Side-chain substitutions in a minibinder against an Aphanomyces PX domain-containing protein

The target was a PX domain-containing protein from Aphanomyces.

Target sequence: MQLPLVSVPCSPIVDMPHHPVKDITSITDATCCVRGTCLSKSYHGLFPSVEIGFDIRVEHPSDSWVVRCTLRDVDTLHHNLRQNISDRSFHEDISRLLCPKLPLFHRRDMLVIKGLCVDLDHYVDELVKLCHRFTTKKRTADTDTVLVEGYLRAFLTANATTPI

Starting minibinder sequence: RAYLELEPEDPNDEIHYYFLKDKSKYSGDRPDDDVFRYEREKKNSRFAAYIFIDSDGNFYAKDVDSDGDFEEYSYDDIKRYLRR

Every structure and every effect on binding described here was predicted by computation rather than measured.

1. H16N, in the binder's first strand, was computed to be strongly unfavorable relative to the starting design, which remained the baseline. Asn16 rested against the target's Cys38 as His16 had, but the binder shifted, and its Glu5, Glu7 and Asp34 lost their packing against target Arg108, Val50 and Lys114, respectively. The larger histidine ring may have helped to seat the strand.

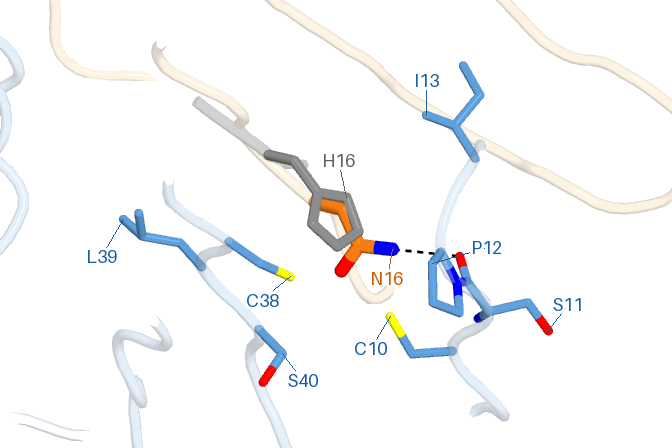
H16N near target Cys38, Leu39 and Ser40, with the old binder laid onto the new pose, the old side chain gray, the new one orange and target residues blue. Only one of the repeated predictions is pictured each time, with dashes for its possible hydrogen bonds; only those that persist from model to model count as bonds in the text.

2. E7N/Y18F, in the binder's N-terminal loop and first strand, gave a large predicted loss and was discarded. Glu7 had formed a salt bridge with target Arg108 and lain against Val50, whereas Tyr18 had only grazed the target. The variant could not be placed reliably. Removing the charge pair was a plausible cause, but its effect could not be separated from removal of the tyrosine hydroxyl.

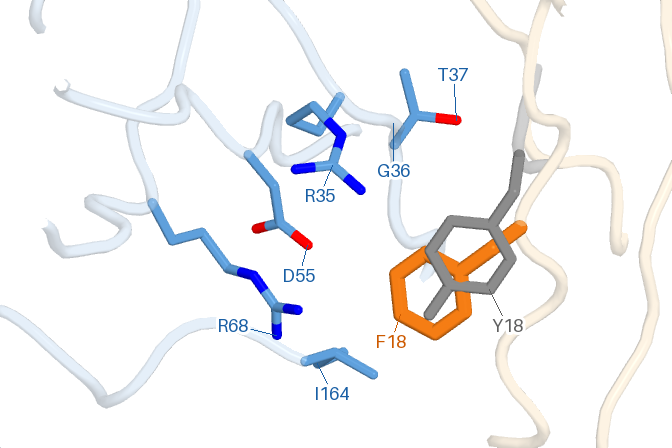
Y18F with target Arg35, Gly36, Asp55 and Ile164.

3. With Y17L, in the first strand, the binder was predicted to bind more tightly, and this variant became the baseline. Leu17 kept the backbone hydrogen bond to target Thr37 and the packing against Met110 and Ile113, while giving up tyrosine's contact with Leu39. Binder Glu5 gained hydrogen bonds to the target backbone at Arg108 and Asp109, and binder Leu6 paired its backbone with that of Arg108, although Glu7 left target Val50. A smaller aliphatic side chain probably suited this hydrophobic patch and let the loop settle.

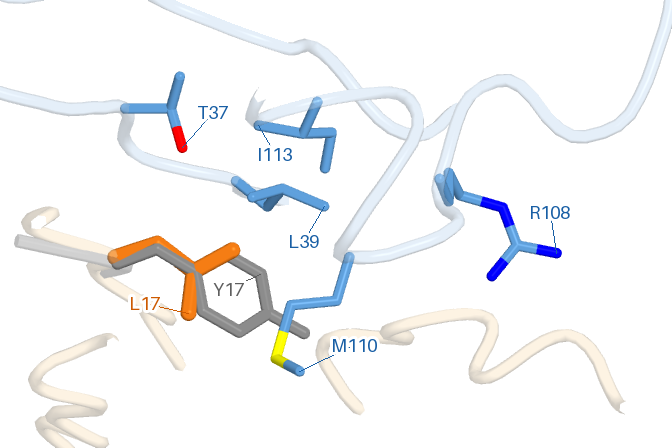
Y17L among target Thr37, Leu39, Met110 and Ile113.

4. R1Y, at the binder's N-terminus, was computed to be unfavorable, so Arg1 stayed. Tyrosine still touched target Leu111, but replaced the salt bridge to Asp109 with a hydrogen bond and packing. New contacts from binder Leu6 to target Met110 and from binder Phe19 to the backbone of target Arg35 did not compensate, suggesting that a positive charge was the better partner for Asp109.

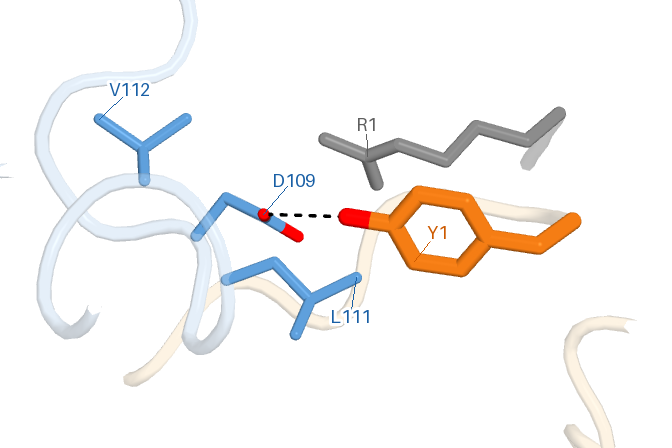
R1Y beside target Asp109, Leu111 and Val112.

5. F19P/V35L, in the first and second strands, produced a predicted gain, and both substitutions entered the baseline. Phe19 had lain against target Cys117, and Pro19 reached Lys114 as well. Binder position 35 made no lasting target contact with either side chain. Binder Leu6 also gained packing against target Leu39 and Met110, and binder Leu17 added a hydrogen bond from its backbone to target Thr37. The compact proline may have fitted better, or Leu35 may have adjusted the fold; this step did not distinguish them.

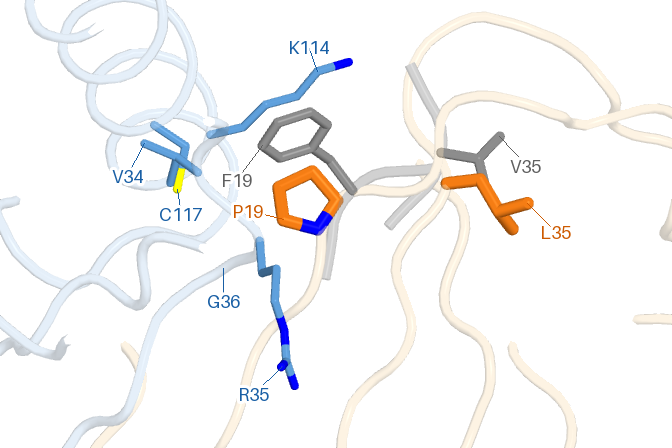
F19P/V35L with target Arg35, Lys114 and Cys117.

6. K42R, in the second strand, left predicted binding essentially unchanged and was not retained. Neither lysine nor arginine engaged the target steadily, and the exchange preserved the charge. A hydrogen bond appeared between the backbone of binder Glu9 and target Lys41, without evident benefit.

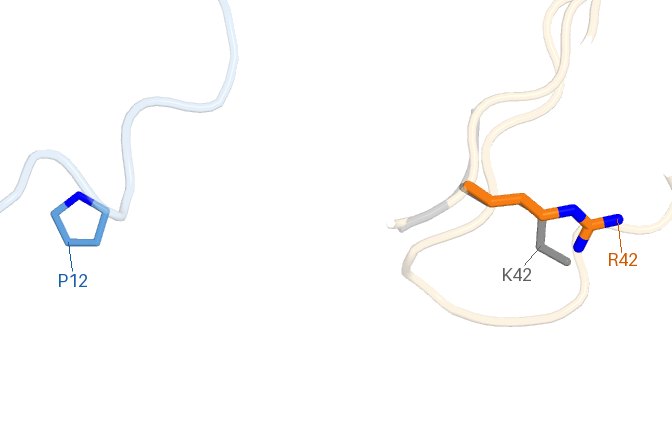
K42R with target Pro12.

7. The variant carrying E14W, in the first strand, was predicted to bind much more weakly and was set aside. Glu14 had packed against target Cys38, whereas the tryptophan variant yielded no dependable arrangement of the complex. The rigid indole may have been too bulky for this part of the strand pairing.

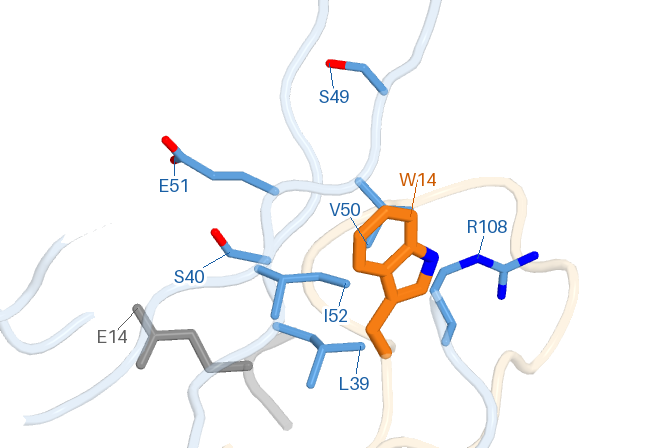
E14W laid onto the earlier design's pose, with target Leu39, Ser40, Val50 and Arg108.

8. Y3F, in the N-terminal loop, was computed to be neutral, and the baseline kept Tyr3. Phenylalanine lay against target His106 and Asp109 just as tyrosine had. The aromatic ring therefore seemed sufficient for this contact, with little contribution from the hydroxyl.

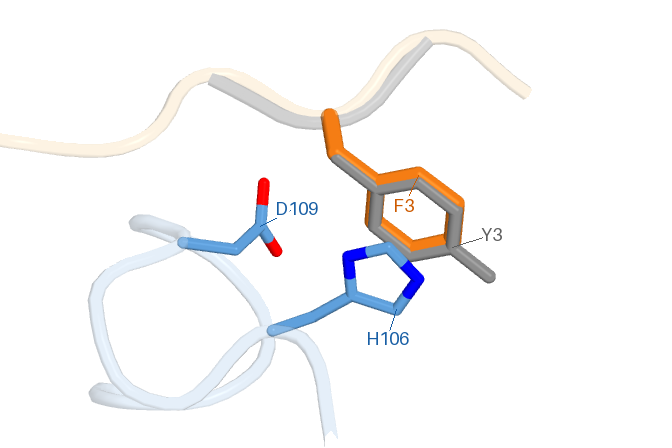
Y3F beside target His106 and Asp109.

9. N44T, in a binder loop, brought neither a predicted gain nor a loss and was not adopted. Neither small polar side chain held a persistent contact with the target, consistent with a position outside the interface.

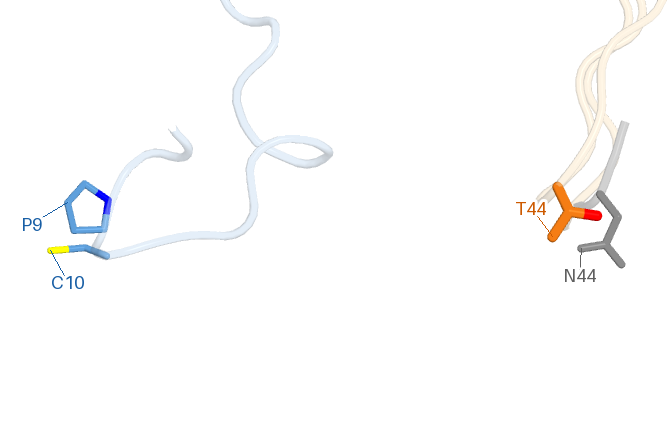
N44T with target Pro9 and Cys10.

10. D29V, in another binder loop, was computed to be favorable and joined the baseline. Neither aspartate nor valine made steady contact with the target, although the backbone of binder Glu9 gained a hydrogen bond to target Lys41. The same bond had appeared without benefit in step 6, so the contacts did not explain this result.

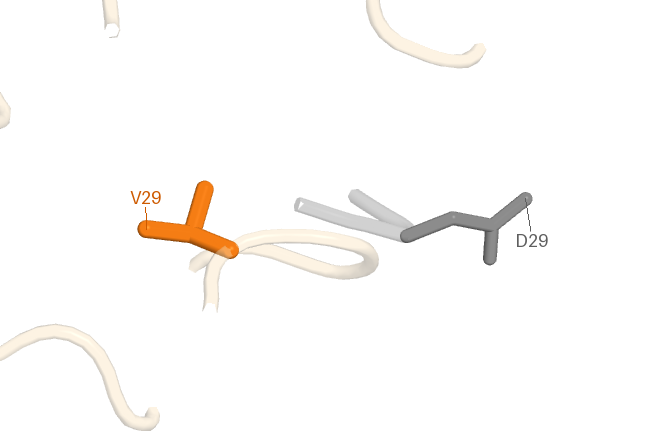
D29V, with the old binder laid onto the new pose and no target residue near enough to draw.

11. L4F/L6R, both in the N-terminal loop, caused a large predicted loss, and the baseline stood. Phe4 still touched target Met110 but lacked the backbone hydrogen bonds that Leu4 had made to Asp109 and Met110. Arg6 lost leucine's packing against target Leu39 and Met110, along with its backbone bonds to Arg108. Binder Glu5 also lost its hold on target His106 and its bond to the Arg108 backbone. New packing of binder Glu7 against target Val50 and a salt bridge from binder Glu14 to target Arg68 did not offset this. Added bulk at position 4, a charge facing hydrophobic residues at position 6, or both may have loosened the loop.

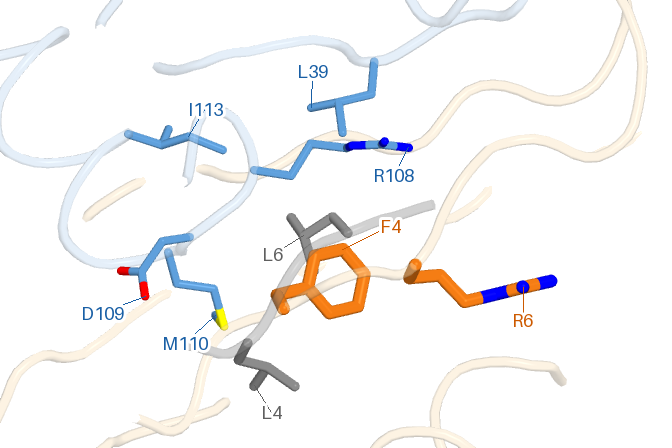
L4F/L6R with target Leu39, Arg108, Asp109 and Met110.

12. I51R, in the third strand, was computed to be highly unfavorable and was dropped. Ile51 had rested on target Met110, but Arg51 found no stable partner on the target. Binder Phe52 and Phe59 instead met target Met110 and Leu111, respectively, while binder Glu9, Leu17 and Pro19 lost contacts. A long, charged side chain probably disrupted the nonpolar cover around Met110 and rearranged the interface.

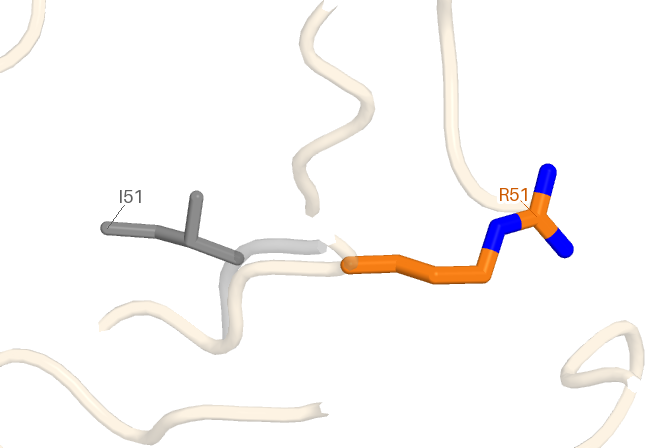
I51R, with the old binder laid onto the new pose and no target residue within drawing range.

13. With E14L, in the first strand, predicted binding stayed about the same, and Glu14 was kept. Leucine preserved the contact with target Cys38 and also reached the target's Asp15 and Ser40. The negative charge thus appeared dispensable, which pointed to size or shape as the difficulty with tryptophan in step 7.

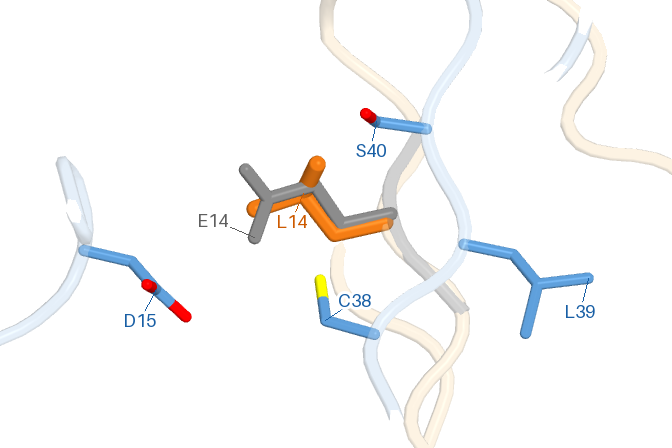
E14L beside target Asp15, Cys38 and Ser40.

14. L6I, in the N-terminal loop, made no appreciable difference to computed binding and was not carried forward. Isoleucine reproduced leucine's packing against target Leu39 and Met110 and its backbone hydrogen bonds to Arg108. The site seemed to accept either branching pattern in a hydrophobic side chain of this size.

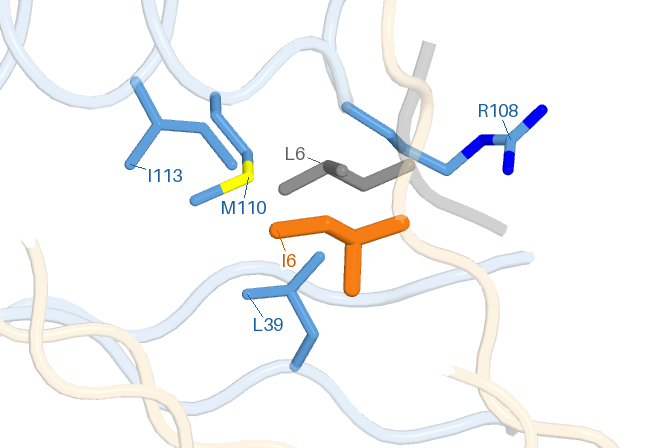
L6I among target Leu39, Arg108, Met110 and Ile113.

15. The P8D variant, altered in the same loop, was predicted to bind more weakly, so Pro8 remained. Proline had lain against target Leu39, Ser40 and Val50. Aspartate kept the backbone hydrogen bond to target Lys41 but packed only against that residue. Binder Glu7 lost its salt bridge to Lys41, and binder Glu5 its packing against target Arg108. Proline's nonpolar ring probably both covered this surface and steadied the loop, which a carboxylate could not do even beside a lysine.

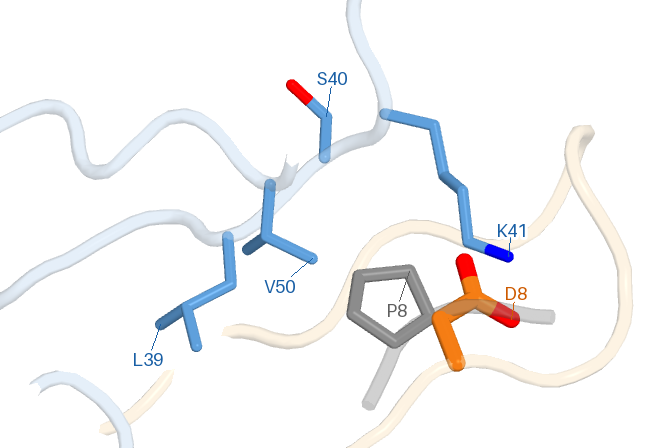
P8D with target Leu39, Ser40, Lys41 and Val50.

16. E5L/L17Y, in the N-terminal loop and first strand, led to a large predicted loss and was rejected. No trustworthy model of the complex emerged. Glu5 had hydrogen-bonded to target His106 and to the backbone of Arg108 and Asp109, bonds that a leucine side chain cannot make. Leu17 had packed against target Met110 and Ile113, and restoring tyrosine reversed step 3. Because Tyr17 had permitted a defined interface in the starting design, E5L may have contributed, but it was not tested alone.

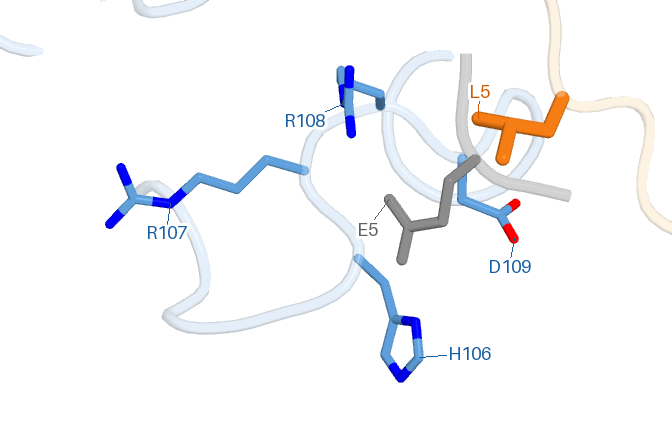
E5L beside target His106, Arg107, Arg108 and Asp109.

17. P11S, in the loop leading into the first strand, was neutral in the prediction and left the baseline as it was. Proline had rested against target Tyr43, whereas serine only brushed Tyr43 and Lys41. Unlike the packing of binder Pro8, this contact appeared to contribute little.

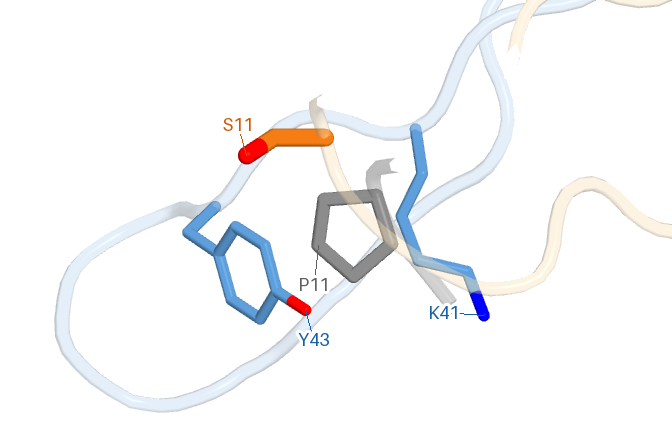
P11S near target Lys41 and Tyr43.

18. L17Q, in the first strand, was computed to be strongly unfavorable, and Leu17 was retained. Leucine had combined backbone bonding to target Thr37 with packing against Met110 and Ile113, whereas the glutamine variant could not be positioned with any certainty. Glutamine is close to leucine in size, so the likely cost was burying a polar amide against a hydrophobic patch that had tolerated even the larger tyrosine ring.

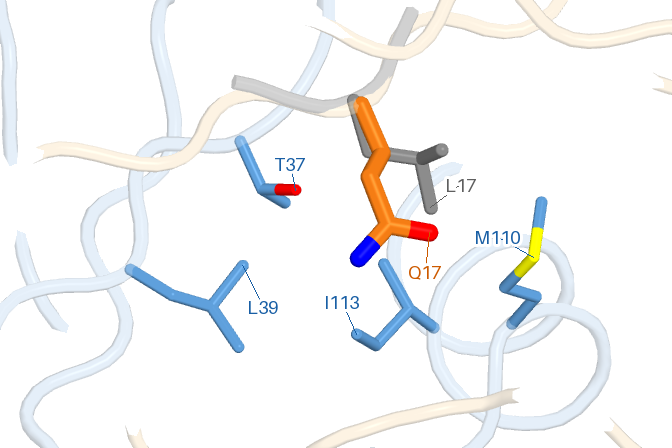
L17Q laid onto the earlier design's pose, with target Thr37, Leu39, Met110 and Ile113.

The best design was the baseline established in step 10, carrying Y17L/F19P/D29V/V35L. It was predicted to bind much more tightly than the starting design, and its interface was modelled with confidence.

Final minibinder sequence: RAYLELEPEDPNDEIHLYPLKDKSKYSGVRPDDDLFRYEREKKNSRFAAYIFIDSDGNFYAKDVDSDGDFEEYSYDDIKRYLRR

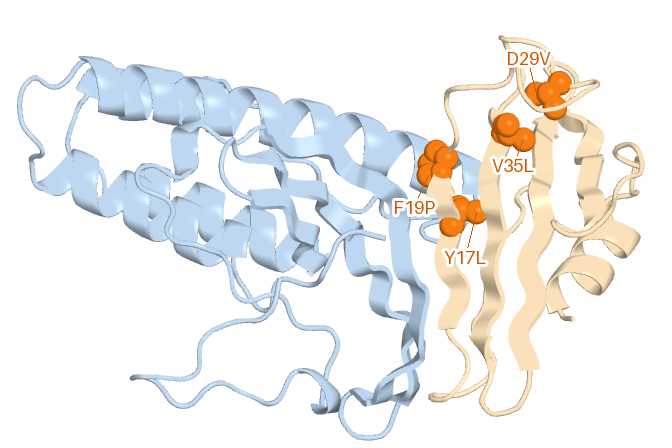
The whole final complex, with the target pale blue, the binder pale orange and the side chains that differ from the start shown as orange spheres.

Taken together, the predictions favored a binder that made backbone hydrogen bonds along the target's Thr37 to Leu39 strand and its Arg108 to Met110 segment, while surrounding target Met110 with nonpolar side chains. Binder Leu4, Leu6, Leu17, Phe36 and Ile51 supplied that cover. Leucine was the best residue tried at position 17, and leucine or isoleucine served at position 6. Nearby, the predictions preferred proline at binder position 8, against target Leu39 and Val50, and histidine at position 16, against target Cys38.

The favored polar contacts included a positive side chain at binder position 1, opposite target Asp109. Binder Glu5, bonded to the target's His106 to Asp109 loop, and Glu7, paired with target Lys41 and Arg108, also seemed worth keeping, although each was replaced only alongside another residue. Likewise, binder Pro19 and Leu35 were supported only as a pair, and Val29 was favored without a clear structural reason.

Binder positions 3, 11, 42 and 44 tolerated the substitutions tried, and position 14 accepted glutamate or leucine. The predictions weighed against tryptophan at position 14, against the combination of Phe4 and Arg6, and against charged or strongly polar side chains at positions 8, 17 and 51, where the binder met the target's hydrophobic surface.